# Side-chain edits in a nanobody against a Jiangella anti-anti-sigma factor

The target is an anti-anti-sigma regulatory factor from Jiangella, or possibly one domain of it.

Target sequence: MSNDVAVQARDFGGCTILTVPGDLDAALADEIRWAASAAESRHVVVDLGRAGSVEPLAATVLVGLHQRIHARGGGVCVVTRDLGVRAQLERSAAGPAPRCYTEIGDALEASMSERQAGLARLA

The site joins a strand surface, including target R10, F12 and I17, to a helical stretch running from target I104 to L119.

Starting nanobody: QWQLVESGGGLVQAGGSLRLSCTASGFLSDNVLIGWYRQTAGNEREWVAFITSNGRTHYADSVKGRFTISRDNAKNTVYLQMNSLKPEDTAVYYCAAFDVSSGESSWGQGTPVTVSS

Computed backbone of the complex, before any changes:
């Protein structure tokens, strides 16, 4: 499958990494929503490293996904070095917003640490 | 696909130290994260630490300040220095490598660590 046109999903350490192939539009946001649902993971990293822009409706979808997962003790972390992308996600949130990181290692640490904290609470 | 071989596990008293090693048999590109997980009889593997290709280190809260991950690129080896060990650190420790670009992953066979009180 070509990475140029589809969201790629990968699992690492109980977290799901979703790599977005370009600018985030509504179609790719729907792919993210479906991929996150199919993975059943409460801990999702969305890599927007290839995105220079995010459509407002797509940002709303991503923020909504985060808020639904956040209510269940998880969430979405976003990887981006683009200040405009970060600002758009923050503008789209009326409540909890996805946390943005410039490096995937930091996003993965945050995501896996939150997962581990959740497991400790259930024990 | 890499083959990962762990070593250094064993029996140690609480408060003691062990150093685990993980040697990779293949090329580790700049996109590869290498880390350690551990597992007890409860079935869920617990993340412990990982190190990025540029040397940045990341730790679970339960081990911060006690464990140190490092790598020796000349030997293609990653180390986990475990200090101030506690009985709750008893587990099988697994080395894992993950290529964030391709999604390829590999796991070692595991090395058991027992910390007695």
């Amino acid at each position: 499958m070509s990475n140029d046109v589809a969201v790629q999903a990968r699992d690492f350490g109980g977290c799901t990494i979703l790599t977005v192939p370009g600018d985030l539009d509504a179609a790719l946001a729907d792919e993210i929503r479906w991929a996150a649902s199919a993975a059943e993971s409460r801990h999702v990293v969305v890599d927007l490293g290839r995105a220079g822009s995010v459509e407002p409706l797509a940002a709303t979808v991503l923020v909504g996904l985060h808020q639904r997962i956040h209510a269940r003790g998880g969430g979405v972390c976003v990887v981006t070095r683009d200040l405009g992308v970060r600002a758009q996600l923050e503008r789209s949130a009326a409540g909890p917003a996805p946390r943005c990181y410039t490096e995937i290692g930091d996003a993965l640490e945050a995501s896996m640490s939150e997962r581990q904290a959740g497991l400790a609470r259930l024990a | 696909q890499w083959q990962l071989v762990e070593s250094g596990g064993g029996l140690v008293q609480a408060g003691g130290s062990l150093r685990l090693s993980c040697t990779a048999s293949g090329f580790l590109s700049d996109n590869v994260l290498i880390g350690w997980y551990r597992q007890t009889a409860g079935n869920e593997r617990e993340w412990v630490a990982f190190i990025t290709s540029n040397g940045r280190t990341h730790y679970a809260d339960s081990v911060k300040g006690r464990f140190t991950i490092s790598r020796d690129n000349a030997k293609n080896t990653v180390y986990l220095q475990m200090n101030s060990l506690k009985p709750e650190d008893t587990a099988v420790y697994y080395c894992a490598a993950f290529d964030v670009s391709s999604g390829e992953s590999s796991w070692g066979q595991g090395t058991p660590v027992t910390v007695s009180s």

All structures and outcomes here are computed predictions, not measurements. Each chain is numbered sequentially, without an antibody scheme, and residues belong to the nanobody unless marked as the target's. Each variant is built on and compared with the reference, the best design so far.

## 1. H58→R/F98→Y/S102→T

In silico, this variant's affinity falls far below that of the starting reference. There, H58 in CDR2 hydrogen-bonds to target E109, and F98 in CDR3 rests against target R10, F12 and I17. The variant cannot be placed reliably, so no single edit can be blamed.

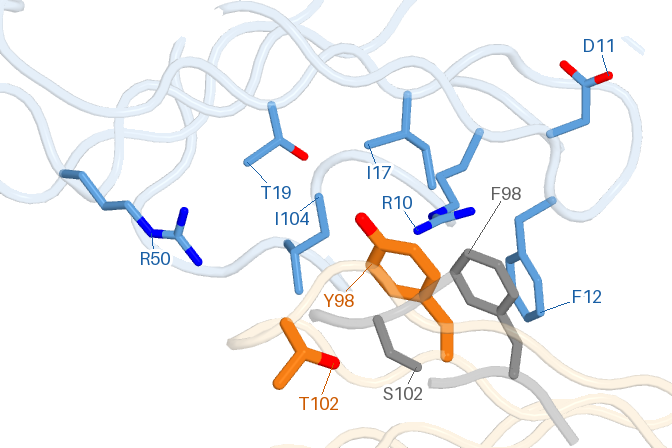
F98→Y/S102→T near target R10, F12 and I17, with old side chains gray, new ones orange and target residues blue. These views use one predicted model apiece and draw its polar contacts as dashes; the text follows the consensus of the predictions, so the two can differ.

## 2. H58→V/Y59→K/F98→M

Relative to the reference, predicted binding deteriorates sharply. Valine cannot reproduce the histidine's hydrogen bond, and methionine lacks the ring that meets target F12. Either loss could matter, but the variant's position is too uncertain to tell.

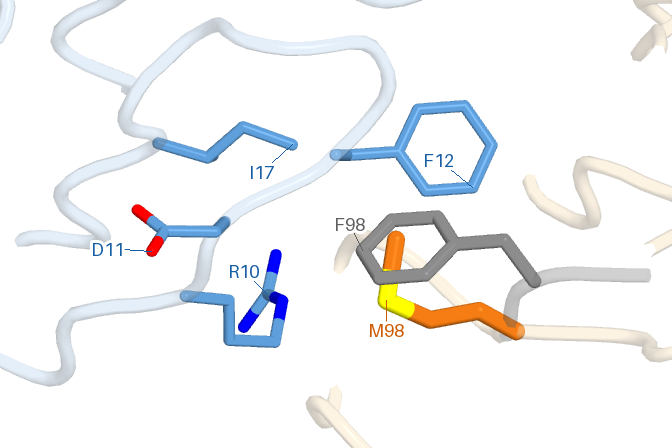
F98→M beside target R10, F12 and I17.

## 3. L33→V/F50→V/S102→Q

Incorporating these edits is expected to reduce affinity greatly. In the reference, L33 touches target F12, while F50 covers target G105, L108 and M112. Shorter valines may leave this hydrophobic surface underfilled, although no dependable structure confirms it.

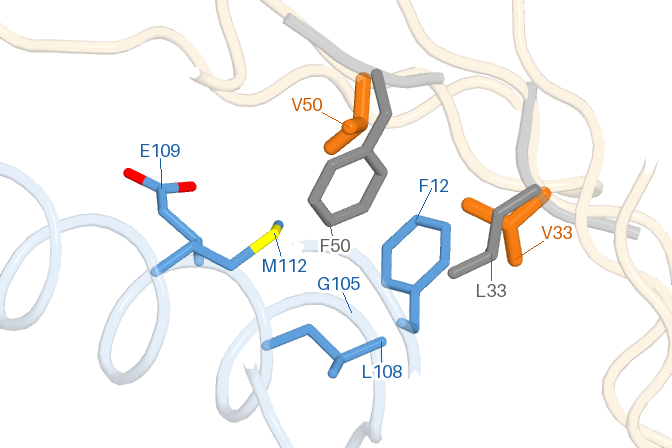
L33→V/F50→V, laid onto the earlier pose, near target F12, L108 and M112.

## 4. V100→F/S102→R/S105→D

This variant's computed affinity declines steeply. F100 meets target I104 as valine did, while R102 and D105 only graze the target. The backbone hydrogen bond between S101 and target R10 disappears, suggesting that the edits together unsettle CDR3.

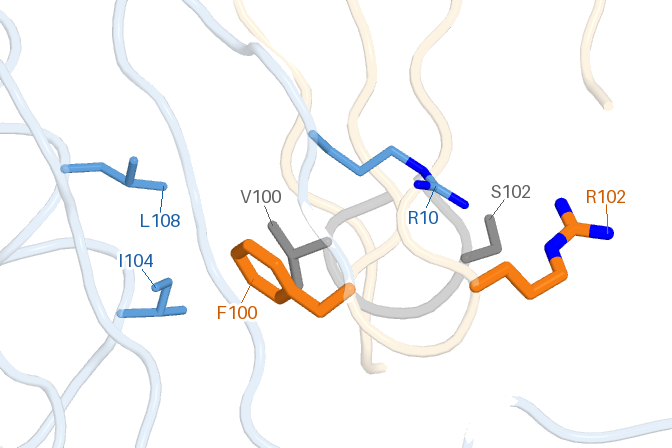
V100→F/S102→R near target R10, I104 and L108.

## 5. Y59→K/G103→V

Predicted binding improves, and this variant becomes the reference. Where glycine only brushed target R10, V103 forms a backbone hydrogen bond to it and lies against target Q8 and T19. The backbone bond of S101 moves from target R10 to target R50, Y37 reaches target M112, and A96 meets target F12.

Valine favors extended backbones, which plausibly suits this strand surface. K59, like the tyrosine before it, hardly engages target E109, so V103 is the likelier contributor, though the edits are not separated here.

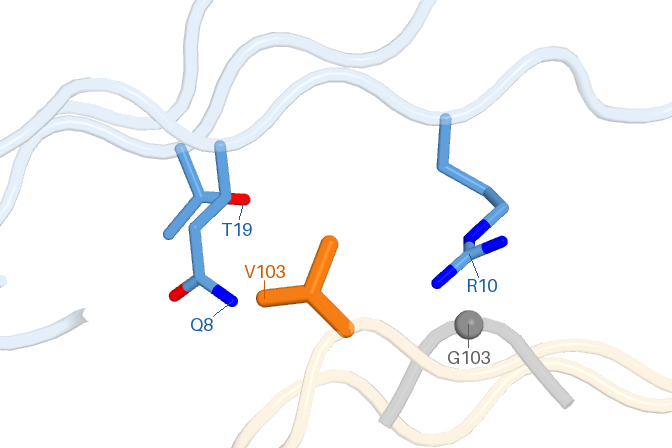
G103→V beside target Q8, R10 and T19.

## 6. A97→K

Incorporating A97→K is predicted to boost affinity, and the edit is carried forward. Both residues only skim target F12, so direct contact does not explain the gain. L33 newly reaches target L108, hinting at an indirect adjustment.

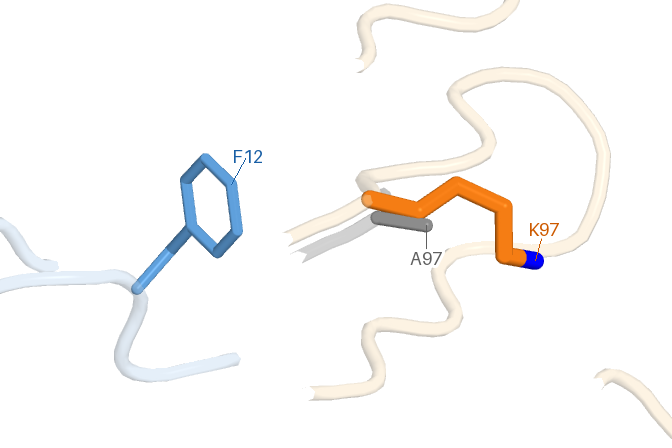
A97→K near target F12.

## 7. V103→I/S105→P

Modelled affinity drops far below the reference. I103 loses the backbone bond to target R10 and the contacts with target Q8 and T19, while P105 gives up serine's hold on target R10 and F12. Proline's rigidity or isoleucine's extra bulk may displace the loop.

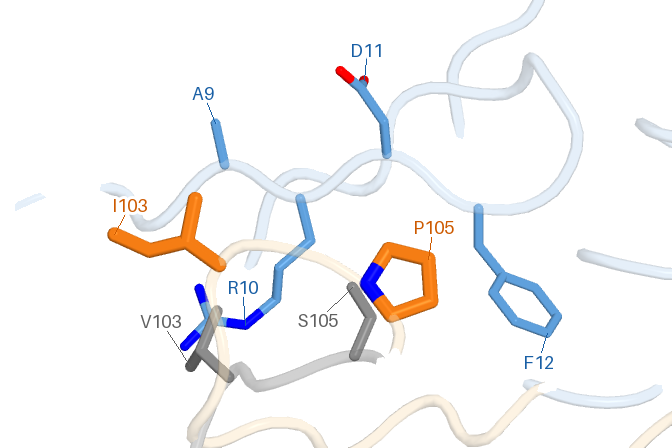
V103→I/S105→P near target R10, D11 and F12, with the old binder laid onto the new pose.

## 8. V100→H/V103→P

Computed binding deteriorates severely. H100 trades hydrophobic contact with target I104 for a backbone bond to target R10, and P103 loses valine's strand interactions. Proline has no amide hydrogen to donate, which may make it a poor fit here.

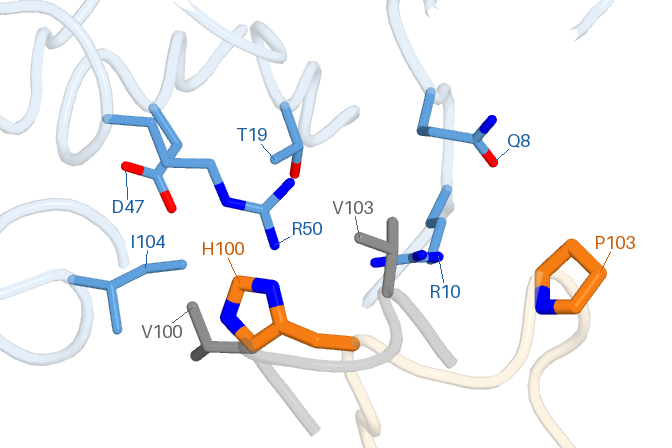
V100→H/V103→P near target Q8, R10, T19 and I104.

## 9. K59→F/K97→L/F98→W

These edits are expected to reduce affinity substantially. W98 keeps target F12 and I17 but loses target R10, and V100 parts from target I104. The larger ring may fit poorly, although removing the previously favorable K97 could also contribute.

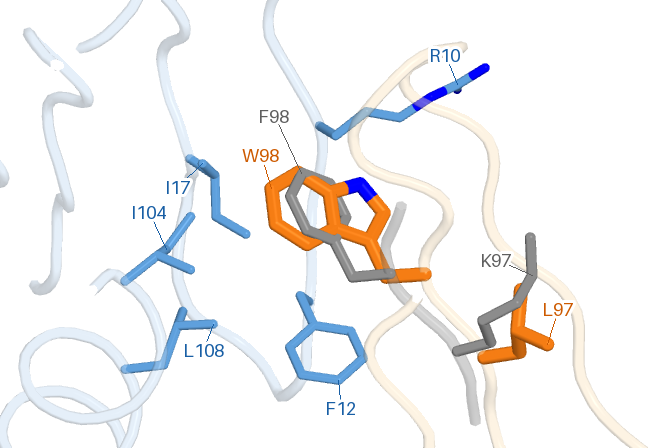
K97→L/F98→W near target R10, F12 and I17.

## 10. K59→Y/V103→G/S105→N

In silico, affinity declines sharply from the reference. Returning to glycine forfeits the contacts with target Q8 and T19 and the backbone bond to target R10. N105 hydrogen-bonds to the backbone of target D11, apparently without compensating.

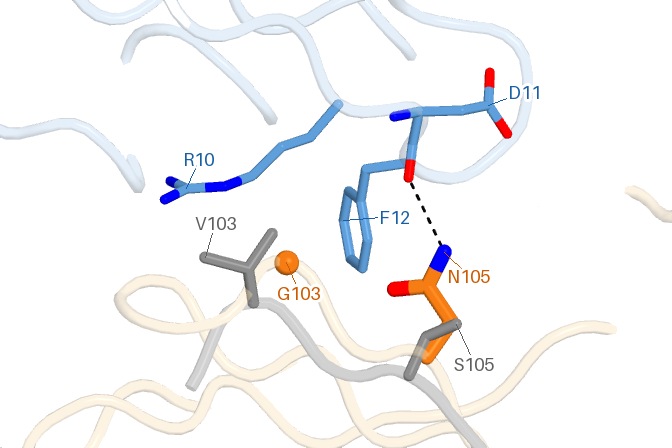
V103→G/S105→N near target R10, D11 and F12, with the old binder laid onto the new pose.

## 11. V103→D

Predicted binding deteriorates greatly with this edit alone. Aspartate touches target R10 but forms no salt bridge, and valine's backbone bond and contacts with target Q8 and T19 are gone. A compact nonpolar side chain seems more useful here than a charge opposite to the arginine's.

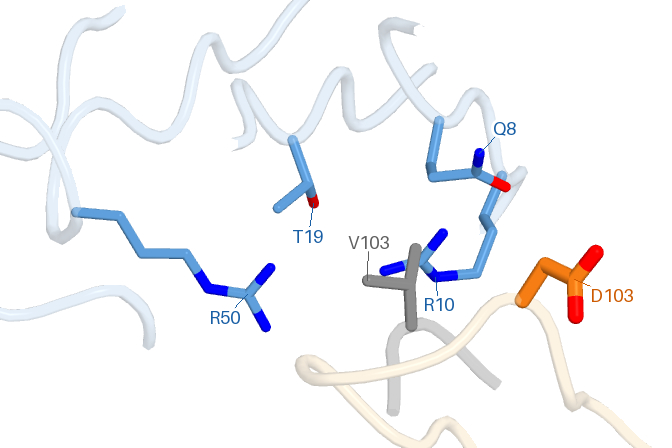
V103→D beside target Q8, R10, T19 and R50.

## 12. H58→N/K97→A/V103→G

Incorporating these edits is predicted to weaken affinity drastically. They remove K97 and the strand contacts of V103, along with the ring lying over target G105, D106 and E109. With no trustworthy binding geometry, their effects cannot be untangled.

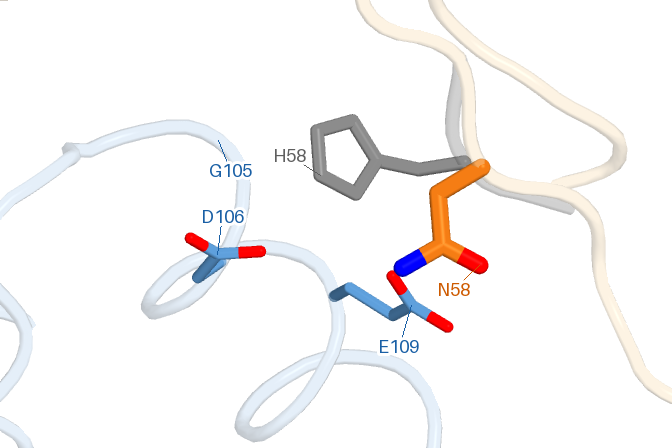
H58→N, laid onto the earlier pose, near target G105, D106 and E109.

## 13. F50→Y

This variant's modelled affinity falls steeply. F50 contacts target F12 in the reference, and adding just a hydroxyl leaves the complex without a reliable arrangement. The hydrophobic surroundings may offer that group neither room nor a bonding partner.

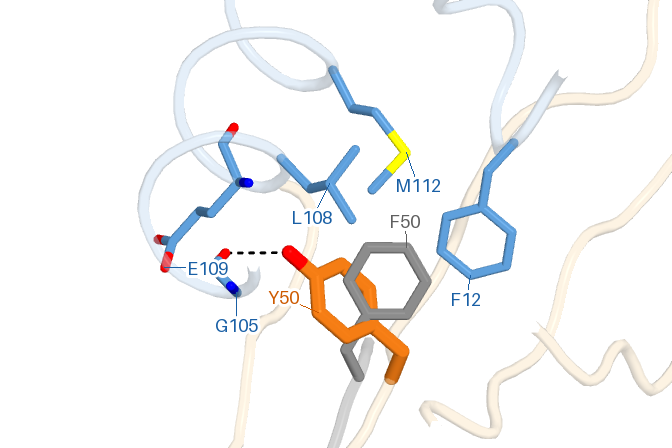
F50→Y near target F12, L108 and M112.

## 14. F50→G

Relative to the reference, computed binding is far weaker. Glycine removes the side chain that meets target F12, and the nanobody's placement becomes uncertain. This suggests that position 50 needs hydrophobic bulk.

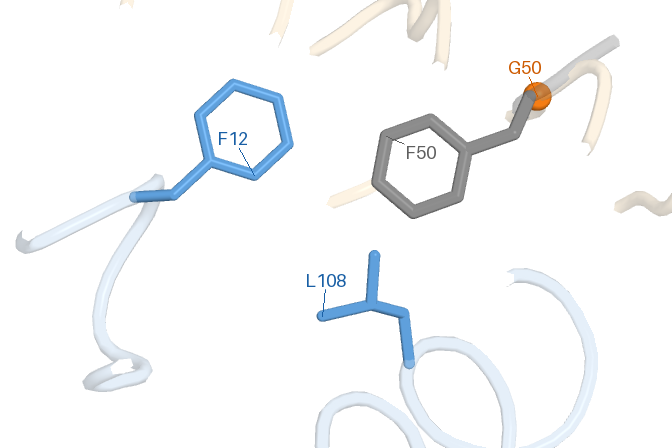
F50→G, laid onto the earlier pose, near target F12 and L108.

## 15. F50→L/R56→K/H58→Y

Incorporating these edits is expected to boost affinity, and the variant becomes the reference. L50 preserves nonpolar contact with target F12, and K56 retains the salt bridge to target D106. Y58 covers the same helical patch as histidine, but replaces the hydrogen bond to target E109 with bonds to the side chain and backbone of target D106.

Elsewhere, V100 gains a backbone bond to target R50 and E44 reaches target L119, while L33 leaves target L108. S105 exchanges its contacts with target R10 and F12 for a bond to the backbone of target D11. Tyrosine's bonding is a plausible source of the gain, but no variant isolates it.

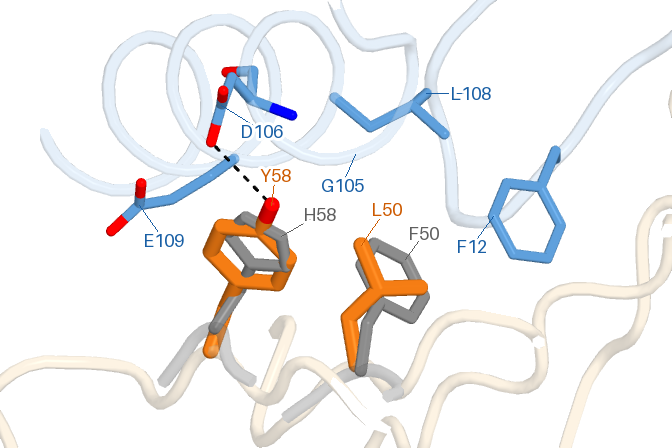
F50→L/H58→Y near target F12, G105, D106 and E109.

## 16. F98→R/V103→I/E104→R

In silico, affinity drops far below the reference. F98 sits among target R10, F12, I17 and I104, so arginine would bring charge into a largely nonpolar patch beside another positive residue. This remains an inference, since the edits come together and the geometry is unresolved.

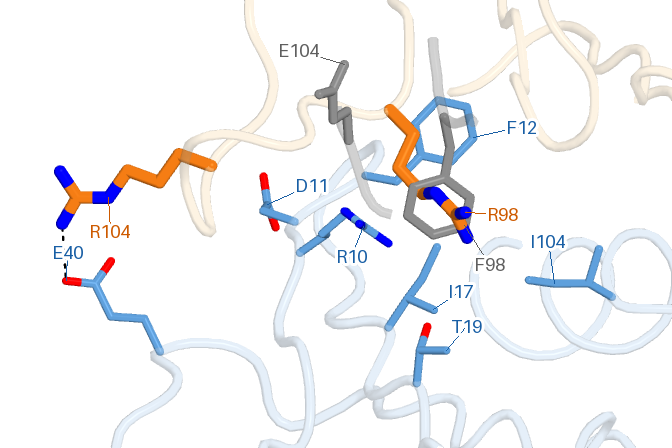
F98→R/E104→R near target R10, F12, I17 and I104.

## 17. F98→I

Predicted binding deteriorates sharply. I98 keeps target F12 but loses target R10, I17 and I104. V100 and S101 release their backbone bonds to target R50, while D99 and S102 form others to target R10. Hydrophobicity alone appears unable to replace the phenyl ring's shape and reach.

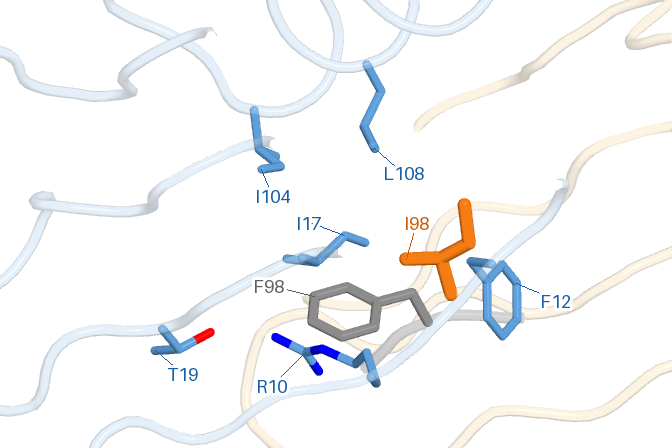
F98→I among target R10, F12, I17 and I104.

## The resulting design and the target's preferences

Variant 15 is the overall best, with far better predicted binding than the start. It carries F50→L/R56→K/H58→Y/Y59→K/A97→K/G103→V.

Final sequence: QWQLVESGGGLVQAGGSLRLSCTASGFLSDNVLIGWYRQTAGNEREWVALITSNGKTYKADSVKGRFTISRDNAKNTVYLQMNSLKPEDTAVYYCAKFDVSSVESSWGQGTPVTVSS

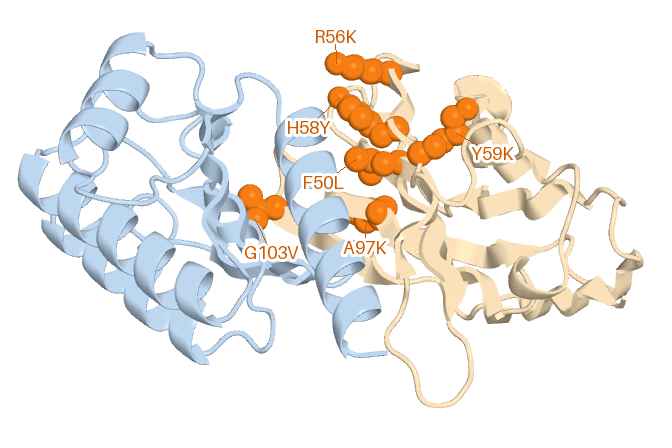
The final complex, with the target pale blue, the binder pale orange and side chains that differ from the start as orange spheres.

On the strand surface, the predictions favor phenylalanine at 98, among target R10, F12, I17 and I104, and valine at 103, lying against target Q8 and T19 with a backbone bond to target R10. Lysine at 97 is favored despite little direct contact.

In CDR2, they favor leucine or phenylalanine at 50, a positive residue at 56 facing target D106, and a hydrogen-bonding ring at 58. Unedited framework residues complete the modelled interface: Y37 and W47 cover target M112, and E44 pairs with target R115.

The predictions disfavor tyrosine or glycine at 50, isoleucine at 98 and aspartate at 103. The other replacements tried at 98 and 103, and proline at 105, also fare poorly, though only combined edits support that caution.